# Substitutions in a minibinder against an ABM domain-containing protein

The target is an ABM domain-containing protein from the Terrabacteria group.

Target sequence: MTATPTGYVTVVWDAKAKAGREDDLKAFITAAVTPSRNDPGNIDYEAHEVEGRPGEFVIYERWETRAHLDAHLAAPRMRELVPQMLELLDGSIEDGIRLLRPFRPAH

Starting binder sequence: GLKLSKELDEKLEKIGEKVVDEFFRNYDPDKLSQKEIKKILREIADEFADEVLEAAKNFGPEFPPSLMLFLFVSYVRKAYGKRMAAR

All structures and effects described here come from computed predictions, not from measurements.

1. When Tyr75Lys is introduced into the starting binder, the first parent, predicted binding is essentially unchanged. Tyr75, in helix 3, only grazes target Glu94, whereas lysine forms a salt bridge with it. Binder Leu4 loses its packing on the same glutamate, which may offset the new charge pair. The parent is retained.

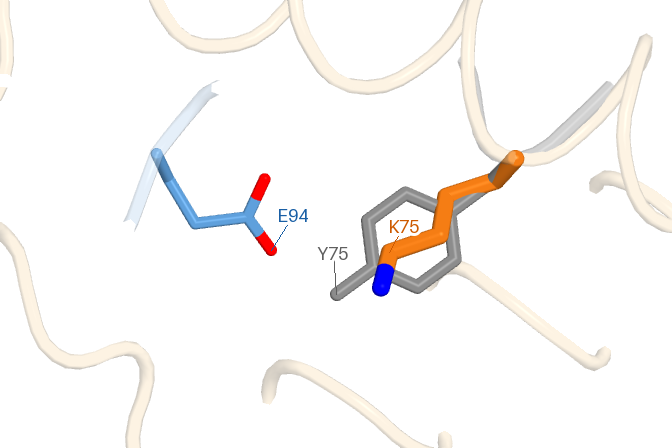
Tyr75Lys beside target Glu94, with the old side chain in gray, the new one in orange and target residues in blue. Here and below, any dashes link polar atoms that lie close in one sampled model; some don't hold up in repeat predictions, and the text doesn't count them.

2. If Leu4Lys is tested, it is expected to come out level with the parent. This residue in the binder's N-terminal loop trades packing on target Glu94 for a salt bridge with target Asp95. The two interactions appear to be of similar value, and Leu4 stays.

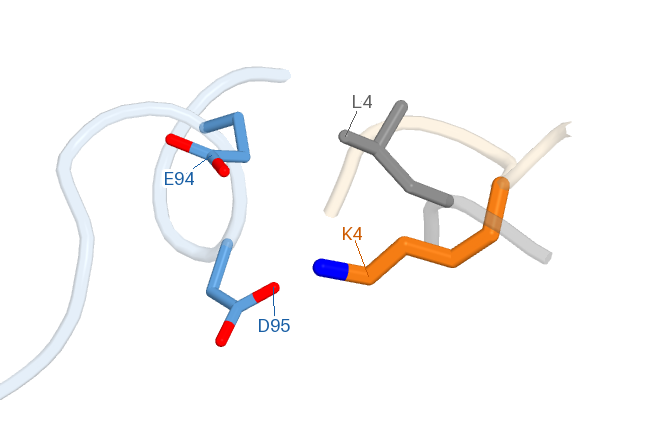
Leu4Lys beside target Glu94 and Asp95.

3. After Leu2Tyr and Asp46Gly, the binder is predicted to bind more loosely. In the parent, loop residue Leu2 lies against target Glu94 and Ile97 and shares backbone hydrogen bonds with them, while Asp46 in helix 2 forms a salt bridge with target Arg79. The candidate cannot be placed reliably on the target. Glycine cannot supply the salt bridge, but either substitution could be responsible, and neither is kept.

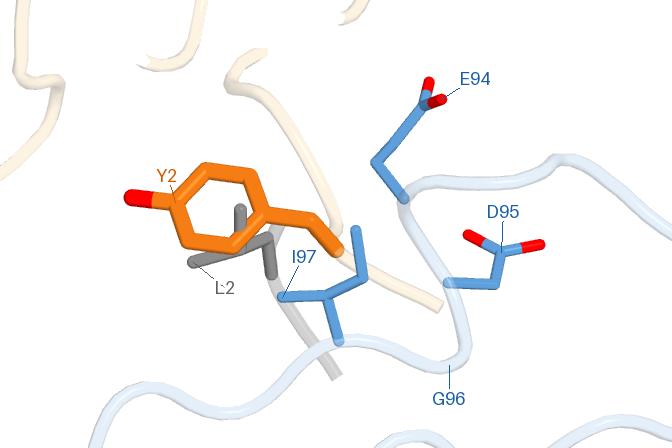
Leu2Tyr, overlaid on the parent's pose, with target Glu94, Asp95, Gly96 and Ile97.

4. When Arg42Ala and Tyr75Ala are introduced together, computed binding stays about the same. They remove the helix 2 side chain that rests on target Arg79 and the helix 3 ring that brushes target Glu94. Both may be dispensable, although the candidate's pose is too uncertain to confirm this. The parent is retained.

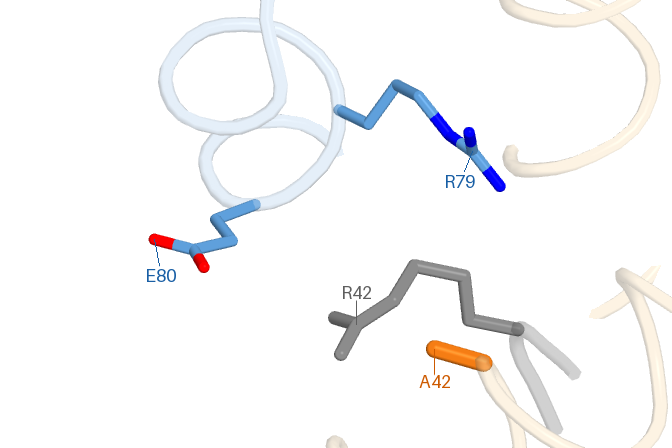
Arg42Ala beside target Arg79 and Glu80.

5. If Arg77Ile is tested, it is expected to finish ahead of the parent. Arg77 in helix 3 contacts target Pro83, and isoleucine extends the contact to target Val82 and Leu86. A branched hydrocarbon probably suits this nonpolar helical surface better than a long, charged side chain. The candidate becomes the parent.

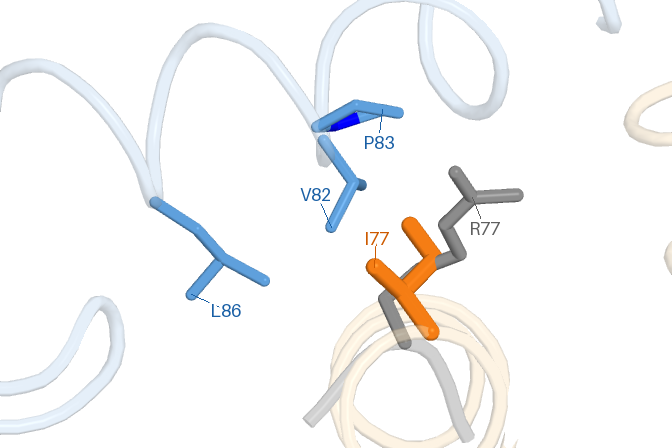
Arg77Ile beside target Val82, Pro83 and Leu86.

6. After Val73Ile, the binder is predicted to bind much more tightly. This helix 3 position touches target Arg79 and Val82 both before and after, so the added carbon may simply fill the space more completely. Nearby, binder Phe70 gains packing on target Leu73 and Arg79, and binder Ser66 gains a hydrogen bond to the backbone of target Asp70, although binder Ile77 loses target Val82. Ile73 is carried forward.

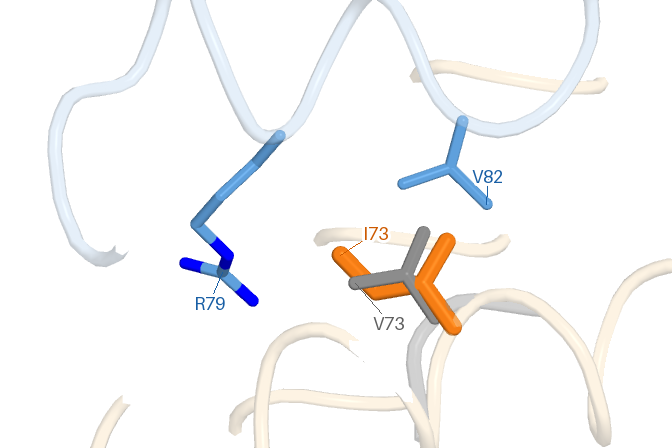
Val73Ile beside target Arg79 and Val82.

7. When Lys38Arg and Leu71Phe are introduced, predicted binding is greatly weakened. Position 38 in helix 2 stays against target Pro83. In helix 3, Phe71 keeps leucine's contacts with target Ile93 and Glu94 and also reaches Ile97, while binder Phe70 loses target Leu73. The larger ring may disturb neighbouring packing, but the contacts do not readily explain so large a loss or assign it to one substitution. Both are dropped.

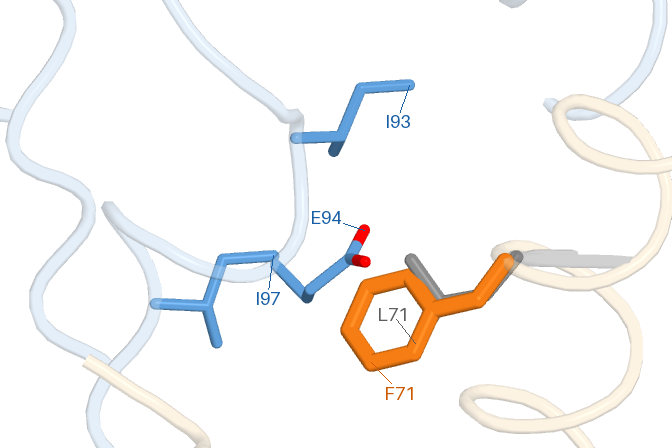
Leu71Phe beside target Ile93, Glu94 and Ile97.

8. If Lys38Asp and Ser66Ala are tested together, they are expected to come out ahead of the parent. Asp38 still touches target Pro83. Ala66, in helix 3, stays against target Asp70 but gives up serine's hydrogen bond to it and the packing on target Leu73 and Ala74. These contacts do not explain the gain. Alanine's preference for helices or the charge reversal could contribute, and both substitutions are carried forward.

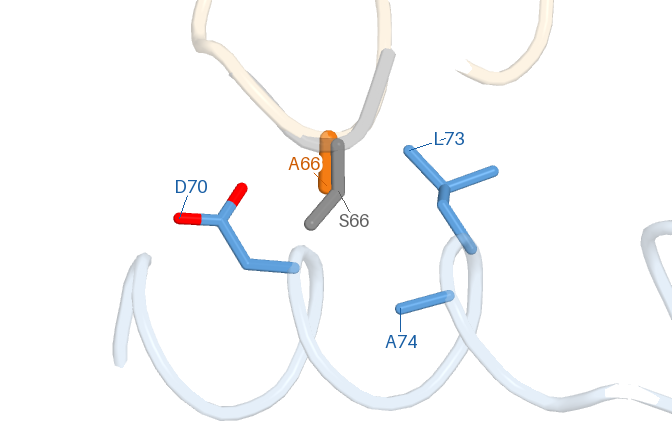
Ser66Ala beside target Asp70, Leu73 and Ala74.

9. After Arg42Ile, the binder is predicted to bind as before. Isoleucine lies against target Arg79 and Glu80 just as arginine does, suggesting that this helix 2 contact does not depend on a positive charge. Arg42 stays.

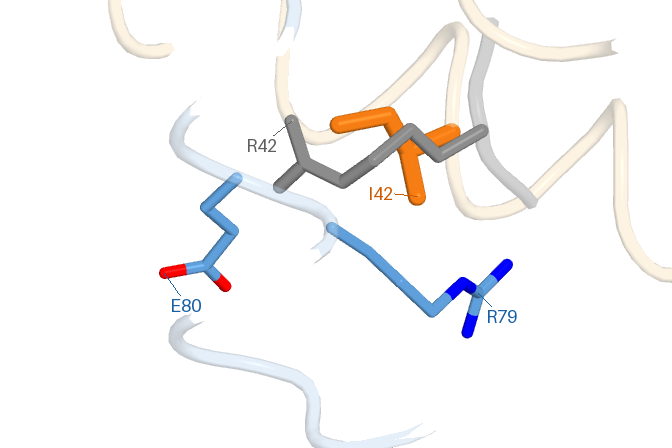
Arg42Ile beside target Arg79 and Glu80.

10. When Phe70Val is introduced into the parent, modelled binding is weakened. The ring projects from helix 3 onto target Met78, Arg79, Val82 and Met85, whereas valine only skims target Leu73, Met78, Arg79 and Val82. It seems too short to fill this largely hydrophobic site, and it is not kept.

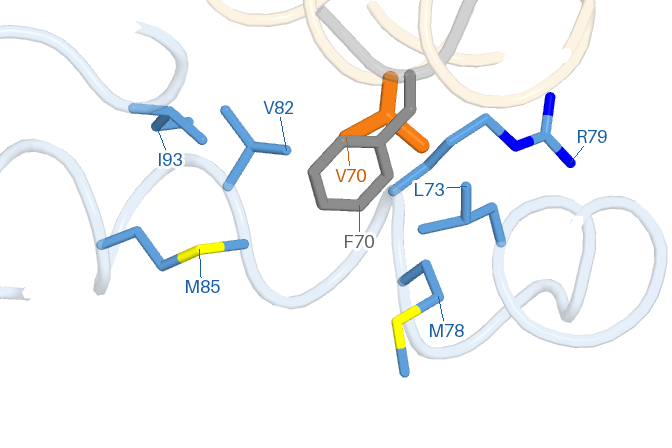
Phe70Val among target Leu73, Met78, Arg79, Val82, Met85 and Ile93.

11. If Asp46Trp is tested, it is expected to fall far behind the parent. Tryptophan rests against target Arg79 but cannot form aspartate's salt bridge. Losing the charge pair, perhaps together with the added bulk on helix 2, probably accounts for the decline. Asp46 stays.

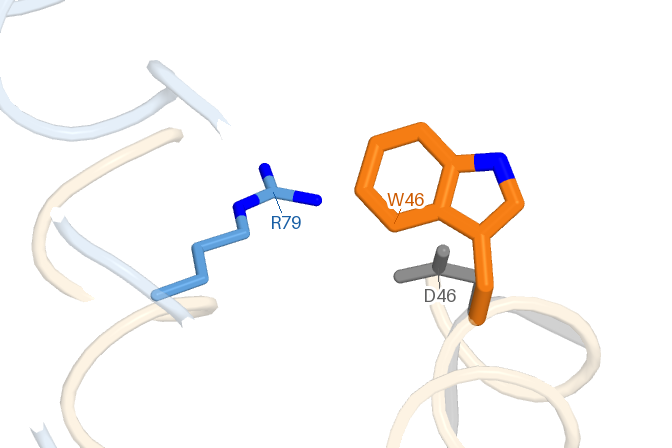
Asp46Trp beside target Arg79.

12. After Phe70Leu, the binder is predicted to bind more loosely. Leucine maintains contact with target Met78, Arg79 and Val82 but does not reach Met85. Taken with the valine result, this suggests that hydrophobicity alone is insufficient and that the site prefers a broad aromatic ring. The parent is retained.

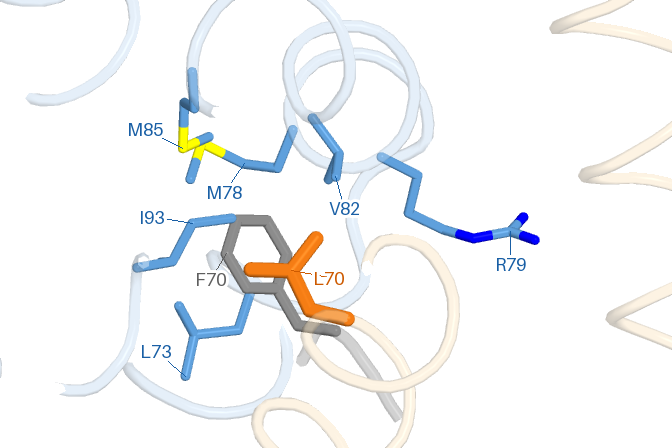
Phe70Leu among target Leu73, Met78, Arg79, Val82, Met85 and Ile93.

13. When Phe70Asp and Lys78Gln are introduced, computed binding is severely weakened. Both lie in helix 3, where the parent's Phe70 covers the patch around target Met78 and Val82 and its Lys78 touches target Leu86. No dependable pose emerges. Burying a carboxylate in that patch is likely to be costly, although its effect is not separated from that of Gln78. Neither is kept.

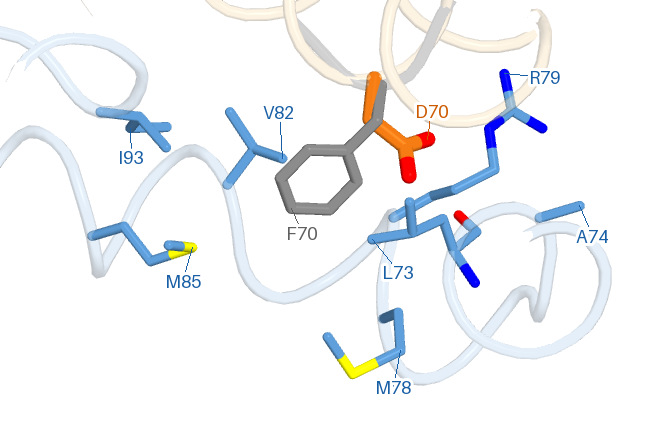
Phe70Asp, overlaid on the parent's pose, with target Leu73, Ala74, Met78, Arg79, Val82, Met85 and Ile93.

14. If Phe70Glu is tested alone, it is expected to come out far behind the parent. The ring that contacts the target's methionines is gone, and the new contacts cannot be assigned with confidence. An acid at this position thus appears sufficient for a large loss, even with target Arg79 nearby. Phe70 stays.

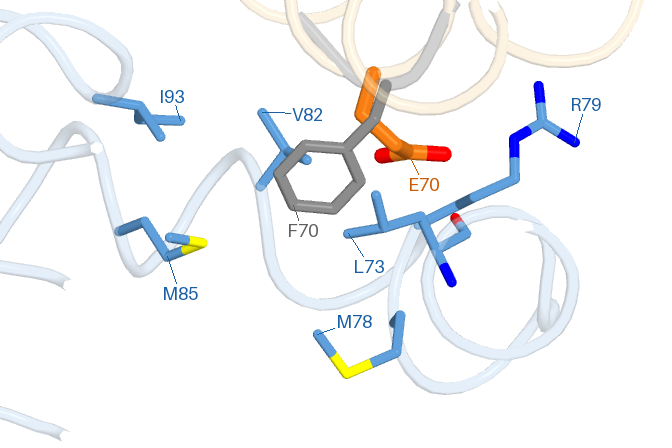
Phe70Glu, overlaid on the parent's pose, with target Leu73, Met78, Arg79, Val82, Met85 and Ile93.

15. After Pro64Ser, the binder is predicted to bind more tightly. Proline, in the loop before helix 3, sits against target Arg66 and Leu99, whereas serine forms hydrogen bonds with target Arg66 and Asp70. The backbone of binder Glu62 also bonds to that arginine, and binder Phe70 regains target Leu73. A small polar residue probably complements these charged side chains better than proline, which cannot donate a hydrogen bond. The candidate becomes the parent.

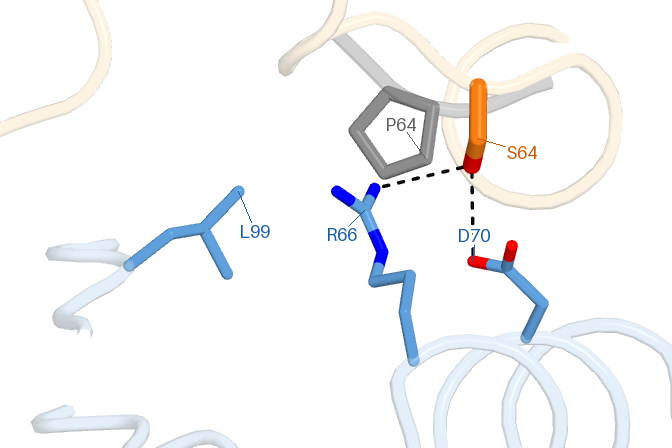
Pro64Ser beside target Arg66, Asp70 and Leu99.

16. When Phe70Tyr and Ser74Ala are introduced, predicted binding is essentially unchanged. Tyrosine keeps contact with target Leu73, Met78 and Val82 but loses Arg79 and Met85. One turn along helix 3, Ala74 touches target Leu86 as serine does. An aromatic ring may therefore matter more than any individual contact it makes, although the substitutions could be offsetting each other. The parent is retained.

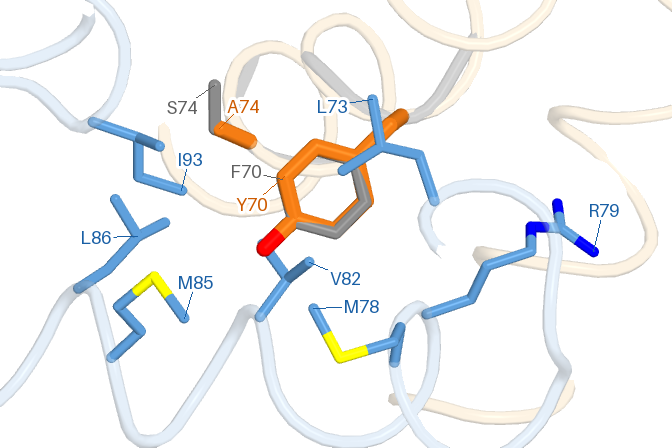
Phe70Tyr and Ser74Ala among target Leu73, Met78, Arg79, Val82, Met85, Leu86 and Ile93.

17. If Leu67Ile and Ile73Lys are tested together, they are expected to trail the parent by a wide margin. Position 67 in helix 3 remains against target Leu73. Binder Lys73 still touches target Val82, but in place of packing on target Arg79 it brings a positive charge close to it, and binder Phe70 also loses that arginine. Repulsion is a plausible cause, though a contribution from Ile67 cannot be excluded. Both are dropped.

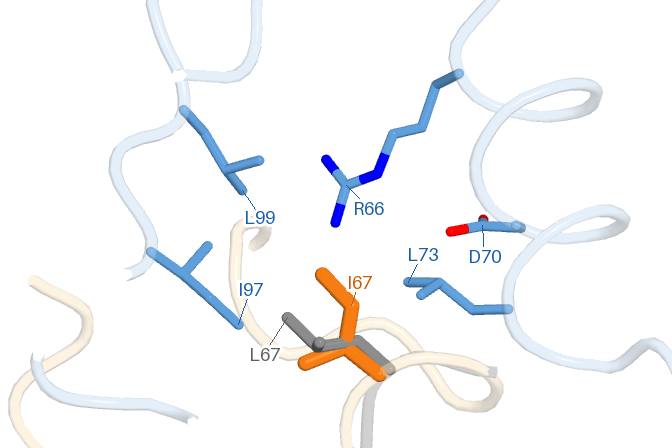
Leu67Ile among target Arg66, Asp70, Leu73, Ile97 and Leu99.

18. After Leu67Asn, the binder is predicted to bind more loosely. Leucine nestles against target Leu73, whereas asparagine makes only glancing contact with target Arg66, Leu73 and Leu99. A polar amide seems a poor partner for these leucines, and the parent is retained.

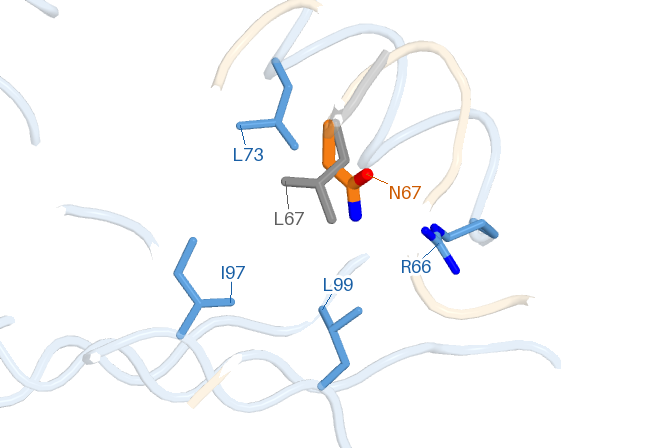
Leu67Asn among target Arg66, Leu73, Ile97 and Leu99.

The best design overall is candidate 15, which carries Lys38Asp, Pro64Ser, Ser66Ala, Val73Ile and Arg77Ile. It is predicted to bind far better than the starting binder, and its interface is modelled with confidence.

Final binder sequence: GLKLSKELDEKLEKIGEKVVDEFFRNYDPDKLSQKEIDKILREIADEFADEVLEAAKNFGPEFSPALMLFLFISYVIKAYGKRMAAR

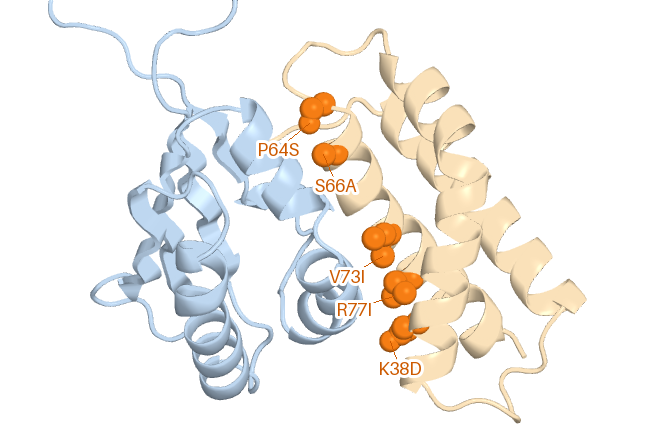
The final complex, with the target in pale blue, the binder in pale orange and side chains that differ from the start as orange spheres.

The predictions favor a binder whose helix 3 presents a hydrophobic face to the target surface formed by Leu73, Met78, Val82, Pro83, Met85 and Leu86. That face does best with an aromatic ring at position 70, isoleucine at 73 and 77, and leucine at 67. Binder Leu71 extends it to target Ile93 and Glu94, although the only alternative there is tested as part of a pair.

Around this core, the predictions favor Asp46 opposite target Arg79, and a small hydrogen-bonding residue at 64 opposite target Arg66 and Asp70. The best design also keeps the backbone hydrogen bonds from binder Gly1 and Leu2 to target Glu94, Asp95 and Ile97. Binder Asp38 and Ala66 are supported only in combination, while positions 4, 42 and 75 tolerate the changes tried, with no clear gain from new salt bridges to target Glu94 or Asp95. The choices to avoid, on these predictions, are smaller aliphatic or acidic residues at 70, a polar amide at 67, a bulky neutral residue at 46 and, probably, a positive charge at 73 next to target Arg79.